Biochemist: What is the target, and where does the binder sit on it?

Structural biologist: It is a bacterial AttH domain-containing protein, possibly just one domain of it. The site is a short stretch of strand and the surrounding loops, which a 90-residue minibinder meets mainly with its first helix and fourth strand.

Biochemist: The target sequence is MDDPTDYVVTVPMTFTHPCAPGRRGLDAWIAEGDAAGDPETGKDWWFTTYGVLPVFQGGCRLYIVCEGRLRGYAPITNIMFDESRMHDGKGPIAFVRRGGGVAVTIDQTVRGFRGYRRRWWERSDEVAFPGWKTADRRKY

The starting binder is SIGYTRIENLSESDYILVKVAIAAINEEYDLDVDLEDVISLEDKKKKEGNWYILILLTKDTDGKFLIFEVIIFRRHIPRTFTITDDGLLN

Co-folded model of the target and the binder:
């Protein structure tokens, strides 16, 4: 069976979250994910972007780009669209996630972008990106 | 489908579902289809929200007809949509 459609967003270097005071960018995103806890039973955290509501399939992933590279993903537990803020089929989209972040990359430089894109590489081409779970990510 | 009731006359609120579905189809399949007809809309009411199955007759810019199935959950509180499946039927 084919992998589900996965989605890709950009975490800007200025990204912050209240659960991770004093952290920015990738560090803040990781801290948010770690604070969410268990991927099966933890808290839901939202990453919001603008666009057309995409399909939510079981097992789909939210990948992040930060500082010119793919950095990893977290499992998506829902994708939601606020009906009251829709305009011409577009609006704010919440990618709901929990913990269970996995540090992976691909052999490409990736510029940041607005909104979301569908995953454009095969999951099997991913390689481990050390440091996400071990604090060594800055070496890459 | 089991537990679903067919809606015979679509309200304005029901056409909001159609707009969301068409946008998602165009984005997912890299298409520019327009709605030709709503073949059917079925709903299944639950405590947390309503499930919808849409069968849509669409037409691309070349005049080719494409039929899509789209499954949407519309949560009551907060008022949101989730698309859980869509697919080309023809």
């Amino acid at each position: 069976m084919d992998d589900p459609t996965d989605y890709v967003v950009t975490v800007p270097m200025t990204f912050t979250h209240p659960c991770a005071p004093g952290r920015r960018g990738l560090d803040a995103w990781i801290a948010e994910g770690d604070a969410a806890g268990d991927p099966e039973t933890g808290k839901d955290w939202w990453f919001t972007t603008y666009g057309v509501l995409p399909v939510f399939q079981g097992g789909c992933r939210l990948y992040i780009v930060c500082e010119g590279r793919l950095r990893g993903y977290a499992p998506i537990t829902n994708i939601m669209f606020d009906e009251s803020r829709m305009h011409d089929g577009k609006g704010p989209i919440a990618f709901v996630r929990r913990g269970g972040g996995v540090a992976v990359t691909i052999d490409q430089t990736v510029r940041g972008f607005r909104g979301y894109r569908r995953r454009w590489w095969e999951r099997s081409d991913e390689v481990a990106f050390p440091g996400w779970k071990t604090a060594d990510r800055r070496k890459y | 489908s089991i537990g679903y009731t067919r809606i015979e006359n679509l309200s304005e609120s029901d056409y909001i579902l159609v707009k969301v579905a068409i946008a998602a189809i165009n984005e997912e399949y890299d298409l520019d289809v327009d709605l030709e007809d709503v073949i059917s809309l079925e709903d299944k009411k639950k405590k947390e929200g309503n499930w919808y199955i849409l069968i849509l007759l669409t037409k691309d810019t070349d005049g080719k007809f494409l039929i899509f199935e789209v499954i949407i959950f519309r949560r009551h509180i907060p008022r949101t949509f989730t698309i859980t499946d869509d697919g080309l039927l023809n």

How are the variants compared?

Structural biologist: Structures and outcomes are computed, not measured: each shift in binding reflects how a structure predictor rates that variant's interface. Every change is made on the best design so far and compared with it.

Biochemist: The first round changes the binder's R to E at position 79. What happens?

Structural biologist: Predicted affinity falls sharply. R79 lies in a binder loop against target E83, and with glutamate there the binder has no reliable placement. Bringing like charges together is the probable cause. Arginine stays.

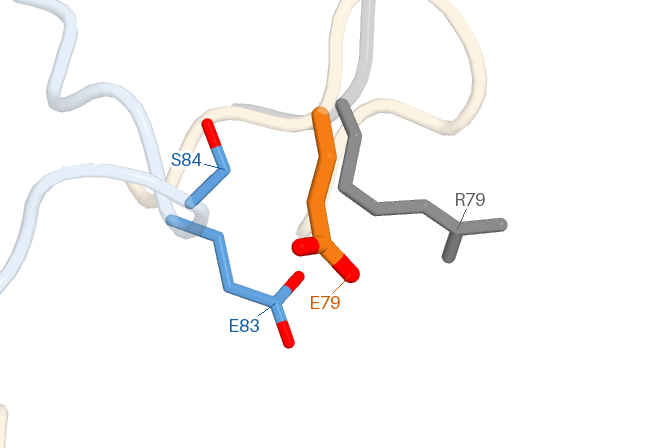
R to E at position 79, overlaid on the earlier pose, with the old side chain gray, the new one orange, and target E83 and S84 blue. Each close-up shows one of several predicted models, with close polar atoms joined by dashes; the text counts only contacts that most of the models share.

Biochemist: What about T to A at position 82?

Structural biologist: It ranks far lower. In the binder's fourth strand, T82 rests against target F56 and hydrogen bonds to target N78 and the backbone of I79. Alanine has no hydroxyl to offer, which may explain why no convincing complex emerges.

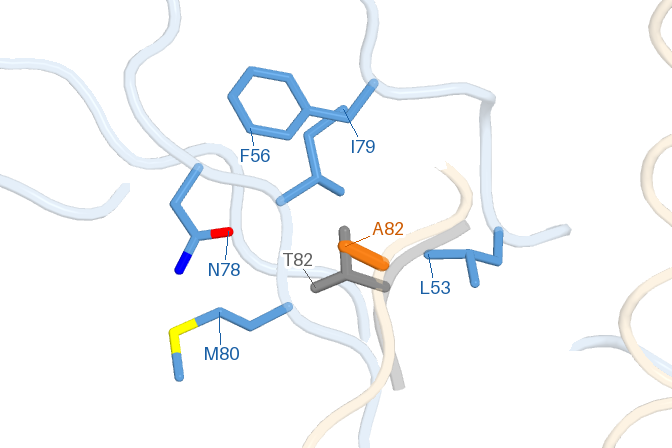
T to A at position 82, with target F56, N78 and I79.

Biochemist: And D to Y at position 85?

Structural biologist: Predicted affinity rises greatly, and Y85 is carried forward. Both the old and new residues, on the fourth strand, only graze target V55, so the contacts don't explain the gain.

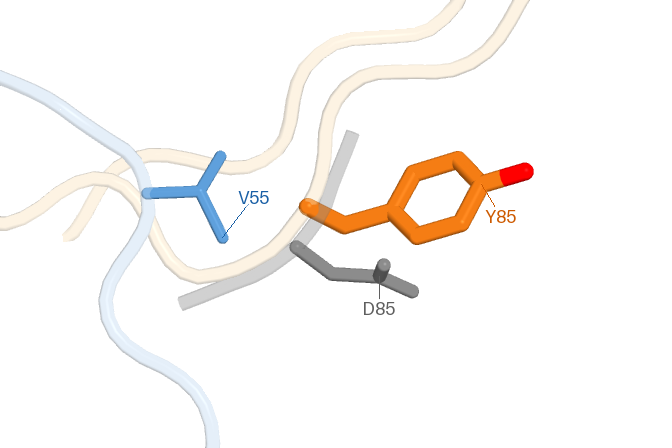
D to Y at position 85, beside target V55.

Biochemist: How does E to D at position 28 fare?

Structural biologist: It scores far below the Y85 design. E28, on the binder's first helix, just brushes target V55 and R118, yet aspartate leaves the pose uncertain. The charge is the same and the side chain shorter, but such faint contacts give no clear reason.

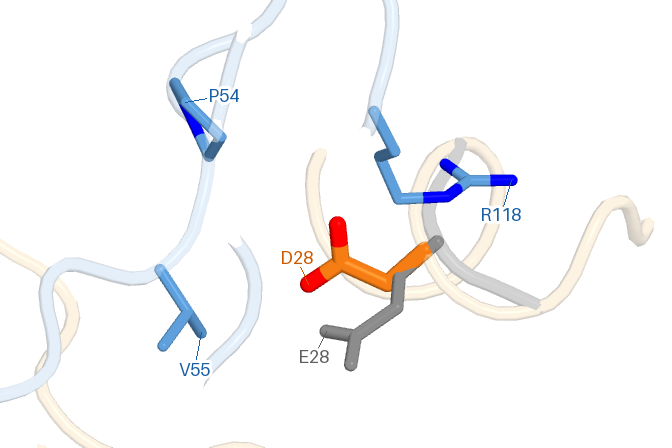
E to D at position 28, overlaid on the earlier pose near target V55 and R118.

Biochemist: What does A to T at position 23 do?

Structural biologist: The variant ranks much worse. A23 on the helix sits against target G89, and the threonine version cannot be placed with confidence. Alanine facing glycine allows a very close approach, probably too close for a branched side chain.

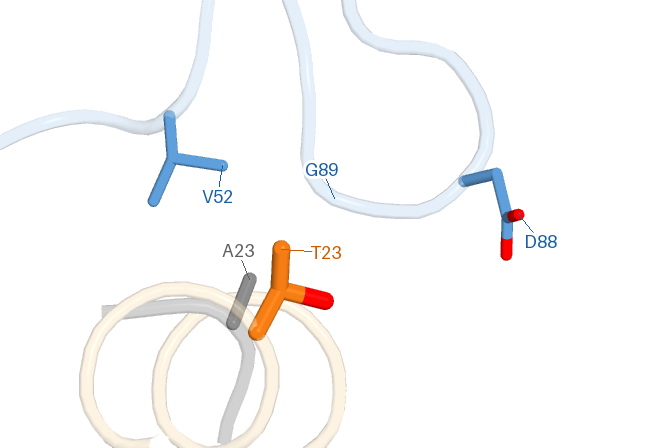
A to T at position 23, overlaid on the earlier pose near target V52 and G89.

Biochemist: And V to S at position 20?

Structural biologist: Predicted affinity falls. In the best design so far, V20 on the helix leans on target M86, whereas serine only skims target L53, F81, M86 and G89. Binder I16 gains contact with target M86, and binder F81 with target L53, but apparently these don't make up for losing valine's nonpolar surface.

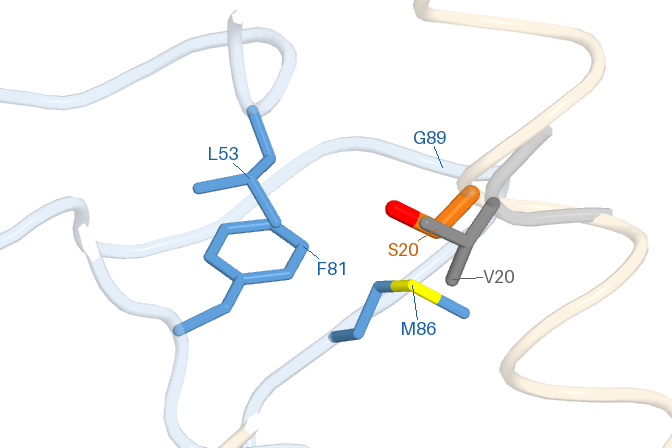
V to S at position 20, among target L53, F81, M86 and G89.

Biochemist: This round repeats R to E at position 79, now with Y85 present. How does it rank?

Structural biologist: Far lower again. Here binder R79 both touches target E83 and forms a salt bridge with it, while the glutamate variant has no dependable pose. That supports a preference for positive charge at this spot.

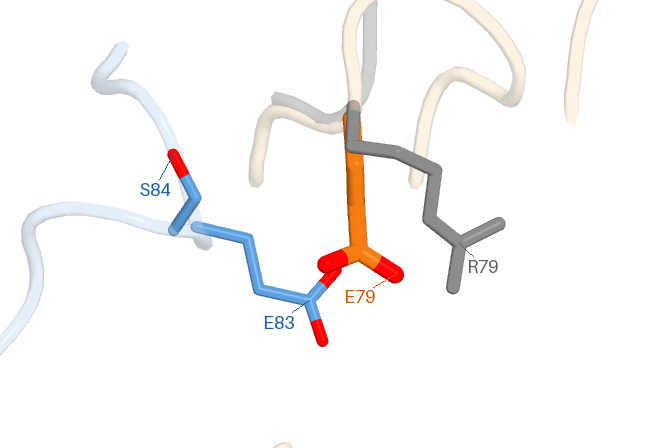
R to E at position 79, overlaid on the earlier pose beside target E83 and S84.

Biochemist: What about V to K at position 20?

Structural biologist: It scores far below the best design so far. Valine's contact with target M86 gives way to an uncertain complex. Lysine is long and charged, and likely costly to bury in this greasy patch.

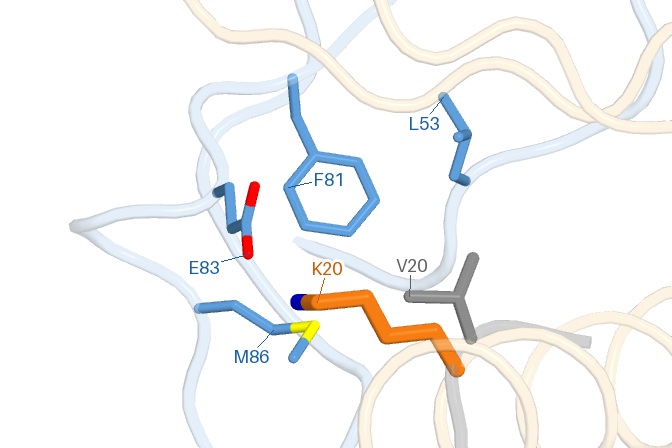
V to K at position 20, overlaid on the earlier pose near target L53, F81 and M86.

Biochemist: How about I to Y at position 16?

Structural biologist: Predicted affinity falls steeply. I16 on the binder's helix hardly reaches target E83 and M86, while tyrosine settles against M86. The contacts don't account for the loss, but they show that touching more of the target need not help.

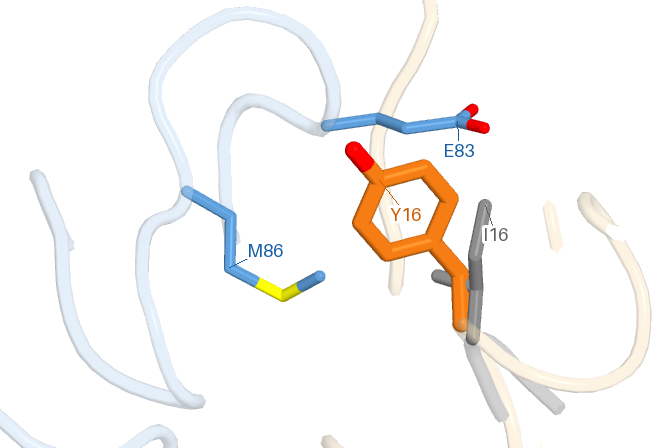
I to Y at position 16, with target E83 and M86.

Biochemist: And T to L at position 82?

Structural biologist: That ranks far worse, with no trustworthy pose. Leucine could in principle cover target F56, but its side chain cannot replace threonine's hydrogen bonds to target N78 and I79. With both a smaller and a larger nonpolar residue losing, the hydroxyl looks important.

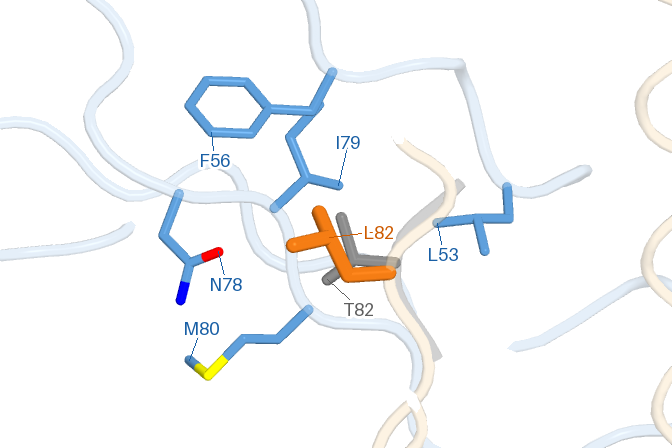
T to L at position 82, with target F56, N78 and I79.

Biochemist: What comes of I to V at position 83?

Structural biologist: A large fall in predicted affinity. Binder I83 nestles against target L53 and V55 and shares a backbone hydrogen bond with target F56. Valine is only one carbon smaller, yet the placement becomes doubtful, so that carbon may help seat the strand.

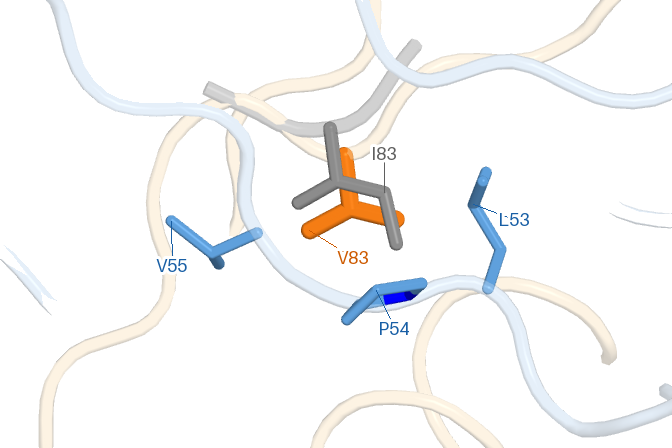
I to V at position 83, overlaid on the earlier pose near target L53 and V55.

Biochemist: What about E to K at position 28?

Structural biologist: It ranks much lower. Glutamate's glancing contacts with target V55 and R118 give way to an unsettled pose. Repulsion from R118 could contribute, but aspartate keeps the negative charge and also loses, so charge alone cannot explain this position.

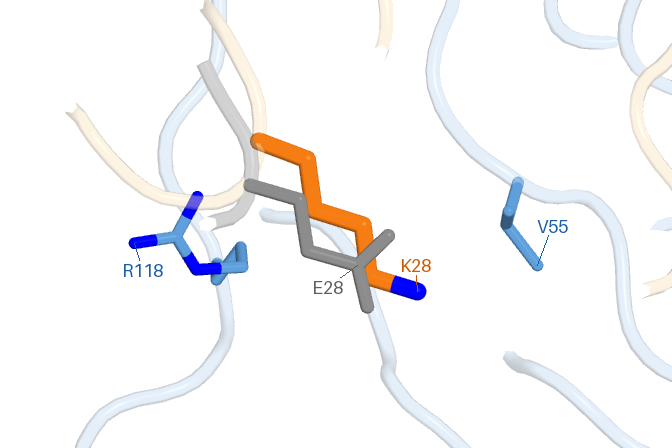
E to K at position 28, overlaid on the earlier pose near target V55 and R118.

Biochemist: And F to L at position 81?

Structural biologist: It scores above the best design so far, so L81 is kept alongside Y85. Like phenylalanine, leucine pairs its backbone with the target's own F81 and lies against target F81 and E83. Binder I16 also gains contact with target E83. Perhaps the smaller side chain lets the neighboring helix settle more closely.

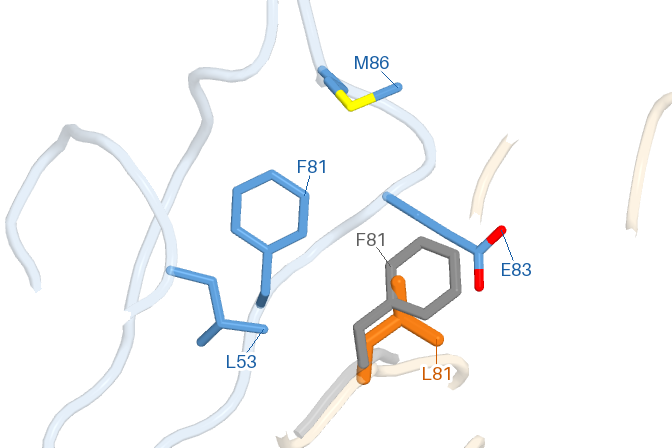
F to L at position 81, with target L53, F81, E83 and M86.

Biochemist: How does V to F at position 20 fare?

Structural biologist: Predicted affinity falls a long way. In the L81 design, binder V20 fits against target L53 and F81, and phenylalanine yields no credible pose. Its ring is probably too bulky. Together with serine and lysine, this suggests the position needs something both compact and nonpolar.

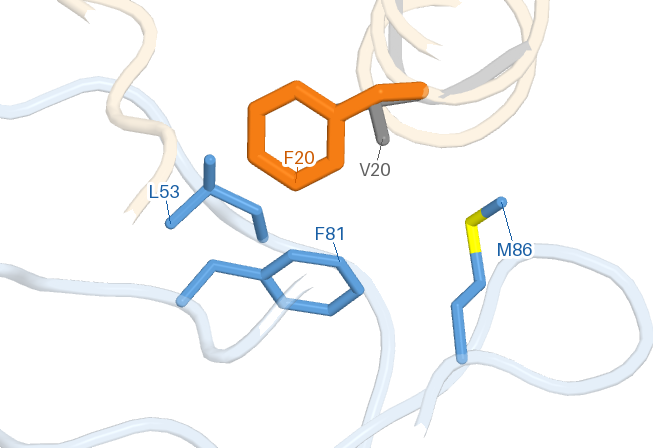
V to F at position 20, overlaid on the earlier pose near target L53, F81 and M86.

Biochemist: What does T to I at position 80 do?

Structural biologist: The design ranks far worse. T80 on the binder's fourth strand touches target M80 and F81, and with isoleucine the arrangement is uncertain. Those nonpolar neighbors might seem to welcome it, so the added bulk or lost hydroxyl may be responsible.

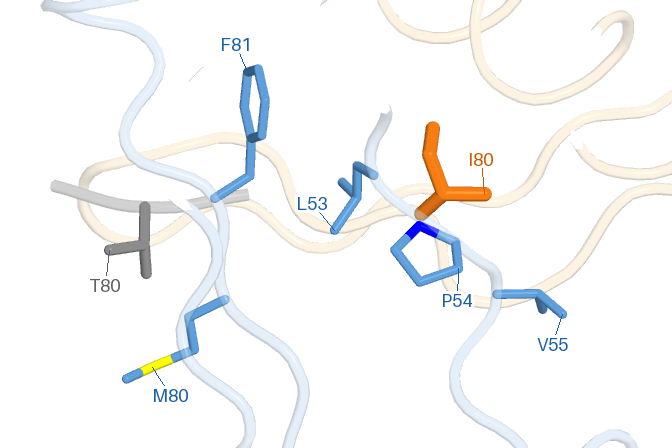
T to I at position 80, overlaid on the earlier pose near target M80 and F81.

Biochemist: And E to Q at position 28?

Structural biologist: It ranks about level, so E28 stays. Glutamine rests on target V55, where glutamate only brushes V55 and R118. Since aspartate and lysine both lose heavily, glutamate's length and shape may matter more than its charge.

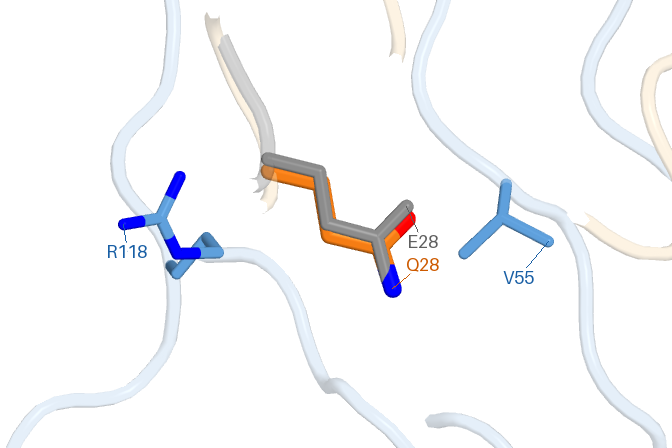
E to Q at position 28, with target V55 and R118.

Biochemist: Which design is best overall?

Structural biologist: The one carrying D to Y at position 85 and F to L at position 81, which ranks far higher than the start. Its sequence is SIGYTRIENLSESDYILVKVAIAAINEEYDLDVDLEDVISLEDKKKKEGNWYILILLTKDTDGKFLIFEVIIFRRHIPRTLTITYDGLLN

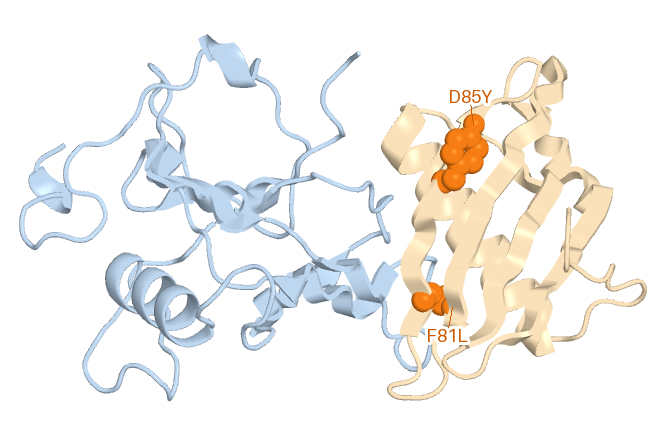
The whole final complex, with the target pale blue, the binder pale orange and the side chains that differ from the start as orange spheres.

Biochemist: So what does this target want from a binder?

Structural biologist: The predictions favor a strand whose backbone hydrogen bonds to target F81 and F56. Along it, they prefer threonine at binder position 80, leucine over phenylalanine at 81, threonine at 82 for bonding to target N78 and I79, and isoleucine at 83 against target L53 and V55. Tyrosine is strongly preferred to aspartate at 85, for unclear reasons.

On the binder's helix, they favor compact nonpolar residues, with V20 against target L53 and F81 and A23 against target V52 and G89. Isoleucine does better than tyrosine at 16, and either glutamate or glutamine suits 28. Around this core, binder R74 and R79 form salt bridges with target E83, while binder E27 and D30 engage target R118, though of these only position 79 is varied.

The predictions argue against putting an acid opposite target E83, adding bulk at binder positions 20, 23 or 80, making 20 polar, removing the hydroxyl at 82, or shortening the side chain at 28 or 83.